Mutations of an antibody Fv modelled against a HEPN domain-containing protein

The target was a HEPN domain-containing protein from Nostocales.

Target sequence: MEDYQAAFMERHTDTETLNPIRKIGAMHFGGVTIECLLKAIICNTLPGVTSQNLRTHSYAELLKQHNKLKSKIDNFSEVRKWLDQVENPMGQHFIDMRYSGIEPDELNYKRWLHAYQSIKSWLLRQATQL

Starting Fv, with heavy (HC) and light (LC) chains each numbered sequentially: VH: QVQLQQSGPELVRPGVSVKISCKGSGYTSTNQYMHWVKQSHAESLEWIGVIDLDDLKTNYNQKFKDKATMTVDISSSTAYLELARLTSEDSAIYYCARAGKLFNLLQYWGQGTLVTVSS VL: DIVMTQTPKFLLVSAGDKVTITCKASQSVQLLVTWYQQKPGQSPKLLIYYSDVRYAGVPDRFTGSGYGTDFTFTISTVQAEDLAVYFCQQIYEKPWTFGGGTKVEIK

All structures were computed, and every statement about binding is a prediction drawn from a modelled interface, not a measurement.

The first mutant carried LC Y50->S and was compared with the starting Fv as the reference. LC Y50, in CDR-L2, lay against F8 and L124 of the target. The mutation was predicted to impair binding severely, and it was not kept. No reliable complex could be modelled, so the contacts of the serine were unknown. Serine retains a hydroxyl but lacks the ring, which suggested that these nonpolar target side chains needed a broad hydrophobic surface to cover them.

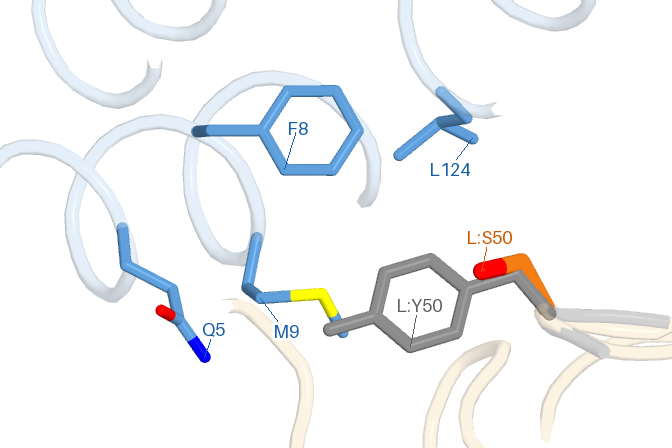
LC Y50->S is shown with target Q5, F8, M9 and L124, with the old side chain in gray, the new one in orange and the target's residues in blue. Throughout, dashed lines are the polar contacts of just the one model drawn; some don't hold up in repeat predictions, and the text doesn't count them.

LC V53->L altered another CDR-L2 residue, a valine that rested against S121, L124 and R125 on a target helix. A large loss was predicted, and the reference stayed as it was. The mutant could not be placed on the target with any certainty. Leucine is hydrophobic like valine, but it is longer and branches farther from the backbone, so the difficulty was more probably one of shape than of polarity.

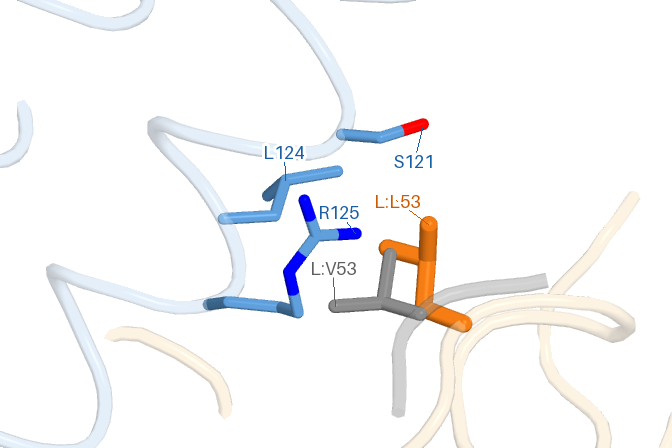
LC V53->L is shown beside target S121, L124 and R125.

LC V53->Y put an aromatic ring at the same site, again replacing the valine that met S121, L124 and R125. This was predicted to weaken binding greatly and was discarded. Once more, modelling gave no dependable arrangement of the complex. Taken with the leucine result, this suggested that the position sat too close to the helix to accommodate a side chain much larger than valine.

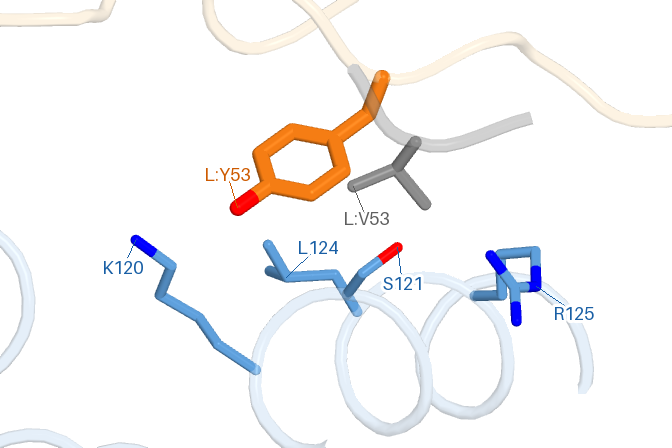
LC V53->Y is shown with target K120, S121, L124 and R125.

In the LC framework just before CDR-L2, Y49->F removed a hydroxyl. The tyrosine had been hydrogen-bonded to the backbone of target L124 and R125 while lying against L124 and T128. The predicted effect was positive, and this mutant became the reference. The phenylalanine preserved the contacts with L124 and T128 and gave up the hydrogen bonding. The ring therefore appeared to be the useful part. A buried hydroxyl must shed its water, and bonds to a helical backbone that is already largely paired may not have repaid that cost.

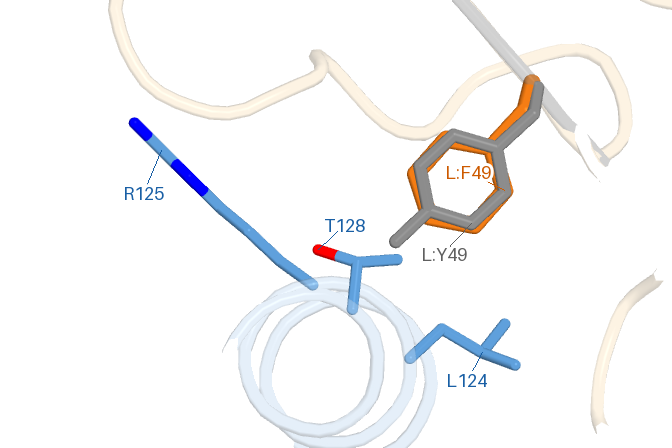
LC Y49->F is shown against target L124, R125 and T128.

The next mutant combined LC Q30->N with the reversion LC F49->Y. In CDR-L1, LC Q30 had touched target M9 and formed a hydrogen bond with T13, while LC F49 covered L124 and T128. Together the mutations were predicted to diminish binding sharply, and neither was retained. The asparagine still reached M9 and T13 and added a hydrogen bond to H12. The tyrosine kept the ring contacts and bonded to the backbone of L124. Extra hydrogen bonds thus did not ensure a better prediction. The returning hydroxyl probably accounted for some of the loss, but the share of the shorter amide could not be separated.

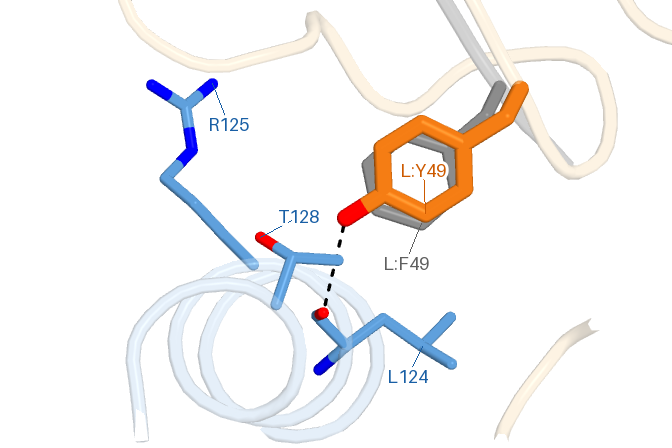
LC F49->Y is shown near target L124, R125 and T128.

LC F49->N and LC V53->E were introduced together, replacing the ring that contacted target L124 and T128 and the valine that contacted S121, L124 and R125. The pair gave a large predicted loss and was set aside. No credible binding geometry emerged. A glutamate might in principle pair with R125, but both mutations brought polar groups to the hydrophobic L124, and glutamate is also longer than valine. Either mutation could have been responsible.

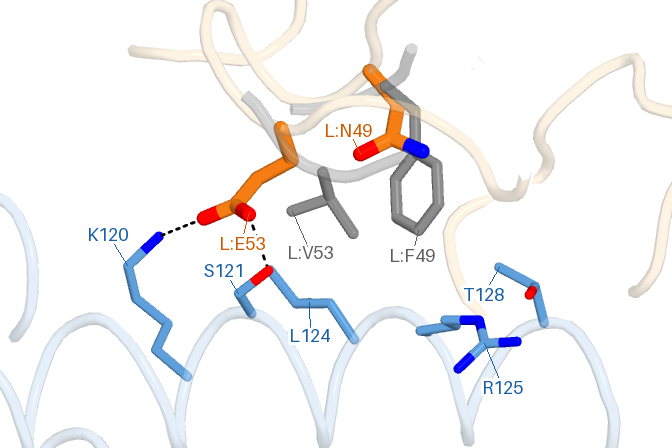
LC V53->E and LC F49->N are shown with target K120, S121, L124, R125 and T128.

Another mutant paired HC N31->R in CDR-H1 with HC F103->W in CDR-H3. The asparagine had made a hydrogen bond to the backbone of target N44, and the phenylalanine had sat against L37, L124 and A127. Predicted binding was essentially unchanged, so the reference stood. The arginine only grazed N44, whereas the tryptophan held the hydrophobic contacts of its predecessor and extended to Q5. This patch seemed to have room for a larger aromatic group, although the combination offered no net advantage.

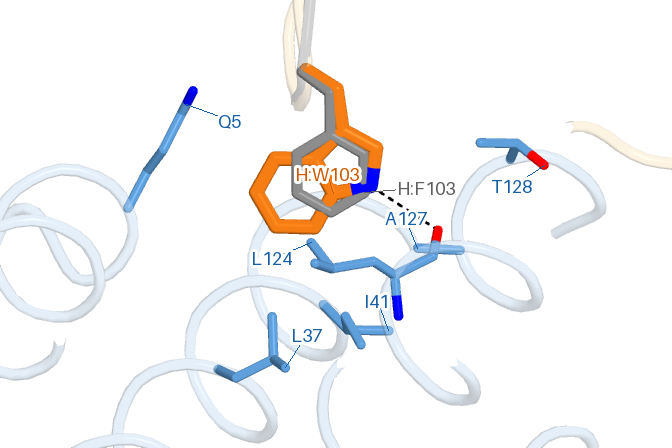
HC F103->W is shown among target Q5, L37, I41, L124, A127 and T128.

HC K101->Y and HC L102->T changed neighbouring residues of CDR-H3. The lysine had only marginal contact with target Q5 and N44. The leucine lay against A40, I41 and N44, and its backbone was hydrogen-bonded to Q5. This mutant was predicted to weaken binding and was not carried forward. The tyrosine remained as peripheral as the lysine had been. The threonine touched N44 and A127 but lost A40, I41 and the bond to Q5. Poorer coverage of that nonpolar surface may have contributed, although an effect of the tyrosine on the loop was equally possible.

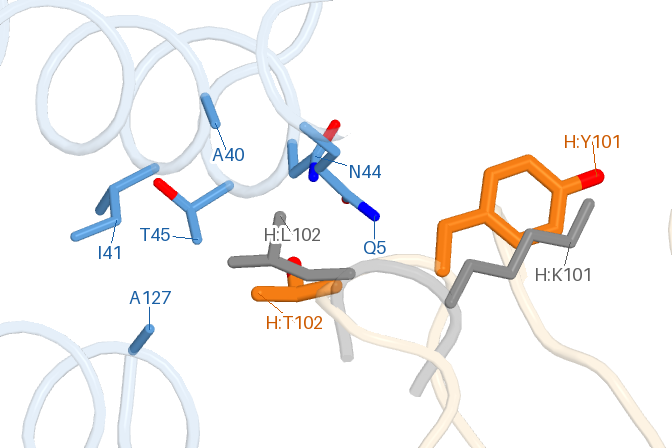
HC L102->T and HC K101->Y are shown with target Q5, A40, I41, N44, T45 and A127.

LC L31->V shortened a CDR-L1 side chain that had spanned target M9 and H12. The predicted effect was negative, and the leucine was retained. Valine reached H12 alone. Elsewhere, LC Q30 lost its contact with M9, LC V53 with R125 and LC Y67 with H12, while HC L102 gained one with Q5 and LC Y50 with M9. The length of leucine apparently let it reach the methionine, and the scattered changes suggested that the Fv settled slightly differently without that support.

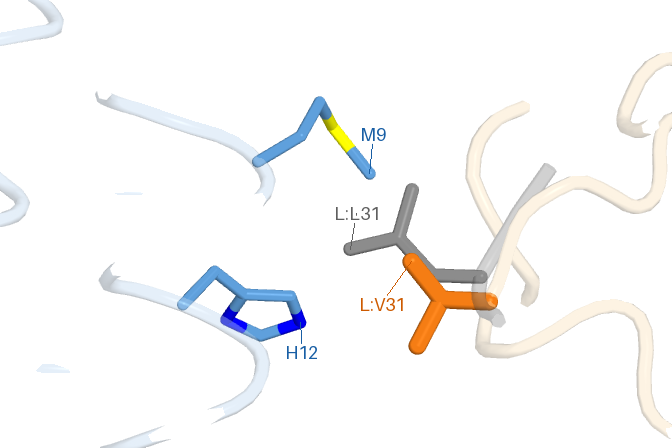
LC L31->V is shown next to target M9 and H12.

HC N31->R was then examined alone, replacing the asparagine that bonded to the backbone of target N44. The predicted effect was neutral, and the mutation was not adopted. This time the arginine maintained the backbone hydrogen bond and also leaned against N44. It formed no salt bridge, so its charge seemed to have little to offer here. The result also implied that HC F103->W had been roughly neutral in the earlier pairing.

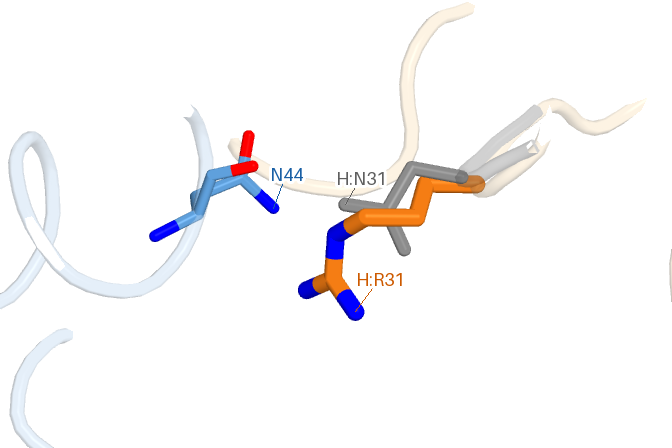
HC N31->R is shown beside target N44.

HC L102->R was combined with LC R54->K. The leucine had contacted target A40, I41 and N44 and bonded through its backbone to Q5, while the CDR-L2 arginine only brushed R125. Neither a gain nor a loss was predicted, and the reference was unchanged. HC R102 left A40 and I41, but kept N44 and the backbone bond and made a further hydrogen bond to Q5. LC K54 stayed at the fringe of R125. LC D52 acquired a salt bridge with target K120, while HC F103 lost L37 and LC Y55 lost T128. New polar interactions may have roughly offset the lost packing.

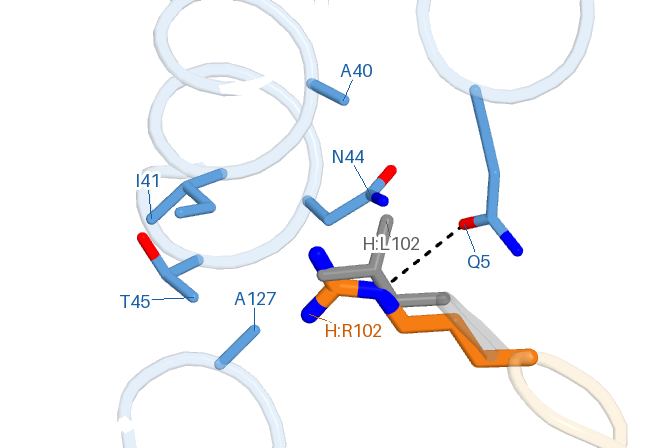
HC L102->R is shown with target Q5, A40, I41, N44, T45 and A127.

HC L102->V placed a smaller hydrophobic residue where leucine had met target A40, I41 and N44 and made its backbone bond to Q5. Binding was predicted to remain about the same, and leucine stayed in the reference. The valine touched Q5, A40 and N44, giving up I41 and the hydrogen bond, and HC F103 picked up a contact with N44. The position appeared fairly tolerant. Since valine and threonine are similar in size, the earlier loss with threonine was more likely due to its polarity or to the accompanying HC K101->Y than to shortening alone.

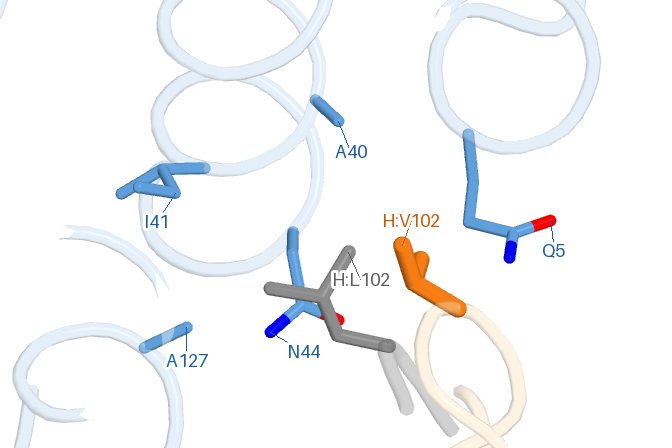
HC L102->V is shown with target Q5, A40, I41, N44 and A127.

HC G100->K added a long, charged side chain at a CDR-H3 position that had no consistent contact with the target. It was predicted to boost binding and joined LC Y49->F in a new reference. The lysine formed a hydrogen bond to the backbone of T128, and the backbone of HC F103 gained one to Q5. T128 lies near the end of a helix, where unpaired carbonyl groups and the helix dipole tend to suit a positive charge. Replacing a flexible glycine may also have steadied the loop.

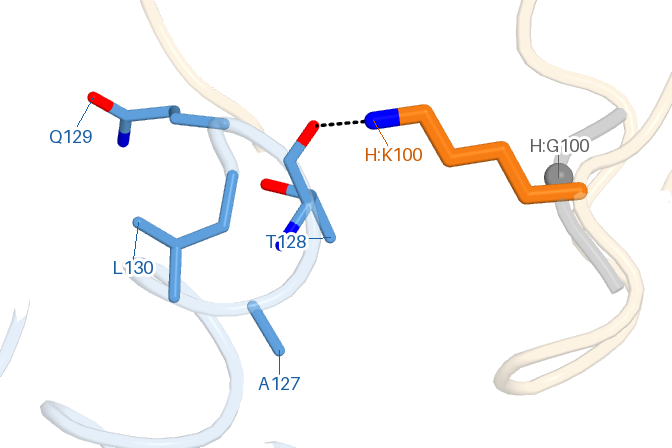
HC G100->K is shown near target A127, T128, Q129 and L130.

LC Y50->F and LC R54->Q were made together in CDR-L2. In the reference of that stage, the tyrosine lay against target L124, and the arginine sat close to the similarly charged R125. The pair was predicted to strengthen binding, and both mutations passed into the reference. LC F50 contacted F8 as well as L124, and LC Q54 made a backbone hydrogen bond with R125. HC L102 added contacts with Q5 and A127, and HC F103 with F8, although LC V53 lost R125. A wholly nonpolar ring plausibly suited the hydrophobic patch, and a neutral glutamine would have relieved charge repulsion, but neither mutation was tested alone.

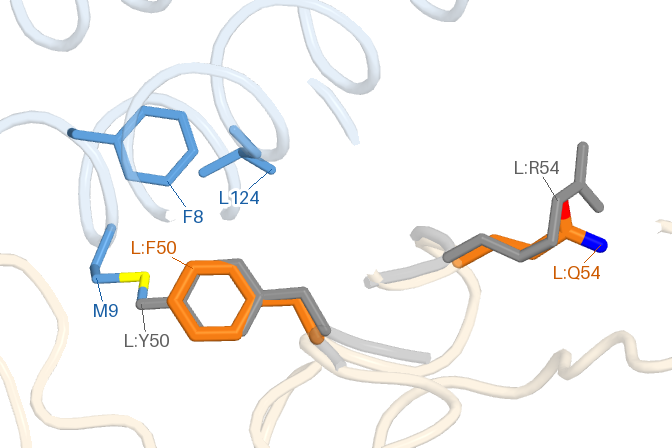
LC Y50->F and LC R54->Q are shown with target F8, M9 and L124.

LC F49->R exchanged the ring lying over target L124 and T128 for a flexible, charged side chain. A large loss was predicted, and phenylalanine was kept. The arginine hydrogen-bonded to T128 and to the backbone of L124 and R125, and it lay along R125 and T128, but it no longer covered L124. HC Q107 lost its packing and hydrogen bond with T128, and LC F50 lost F8. As with tyrosine, hydrogen bonds from this position seemed to be a poor trade for purely nonpolar contact, and a positive charge beside R125 probably added to the cost.

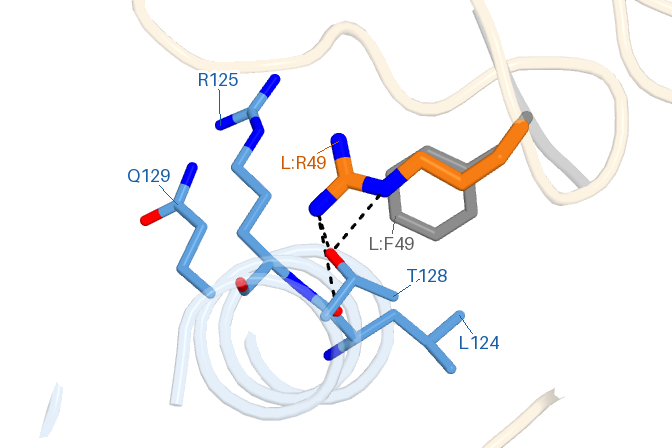
LC F49->R is shown with target L124, R125, T128 and Q129.

HC K101->L was paired with LC F50->D. The lysine by then made a backbone hydrogen bond with target Q5, and the phenylalanine rested on F8 and L124. The mutant was predicted to impair binding severely and was rejected. Its position on the target could not be modelled reliably. Placing a small, charged aspartate against hydrophobic residues was the likelier cause, given the earlier result with serine at LC position 50, but a contribution from the leucine could not be excluded.

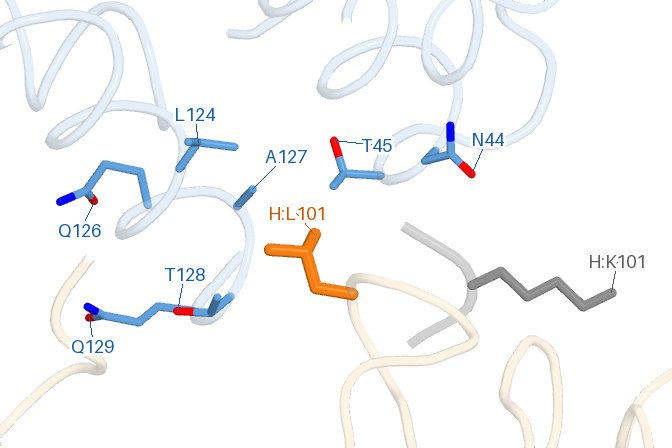
HC K101->L is shown with the mutant laid onto the pose of the earlier design, near target N44, T45, L124, Q126, A127, T128 and Q129.

The best design overall carried HC G100->K, LC Y49->F, LC Y50->F and LC R54->Q. It was predicted to improve binding greatly over the starting Fv, and its interface was modelled with confidence.

Final sequences: VH: QVQLQQSGPELVRPGVSVKISCKGSGYTSTNQYMHWVKQSHAESLEWIGVIDLDDLKTNYNQKFKDKATMTVDISSSTAYLELARLTSEDSAIYYCARAKKLFNLLQYWGQGTLVTVSS VL: DIVMTQTPKFLLVSAGDKVTITCKASQSVQLLVTWYQQKPGQSPKLLIFFSDVQYAGVPDRFTGSGYGTDFTFTISTVQAEDLAVYFCQQIYEKPWTFGGGTKVEIK

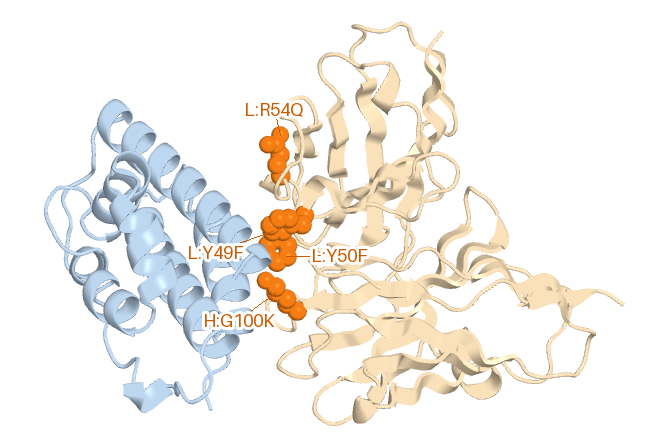
The whole final complex is shown with the target in pale blue, the Fv in pale orange and the side chains that differ from the start as orange spheres.

The predictions favored a hydrophobic centre built around target L124 and its neighbours F8, L37, A127 and T128. Phenylalanines at LC 49 and LC 50, a compact valine at LC 53 and an aromatic residue at HC 103 covered this surface, while leucine at LC 31 supplied the reach to M9 and H12. HC 102, facing A40, I41 and N44, was more permissive, as was HC 31. Polar groups were favored around this centre, notably lysine at HC 100, which bonded to the backbone of T128 and L130 in the final model, and, alongside LC F50, a neutral glutamine at LC 54 near R125. The predictions argued against enlarging LC 53, shortening LC 31, replacing the ring at LC 50 with a small polar residue, or introducing a hydroxyl or charge at LC 49, even where this added hydrogen bonds.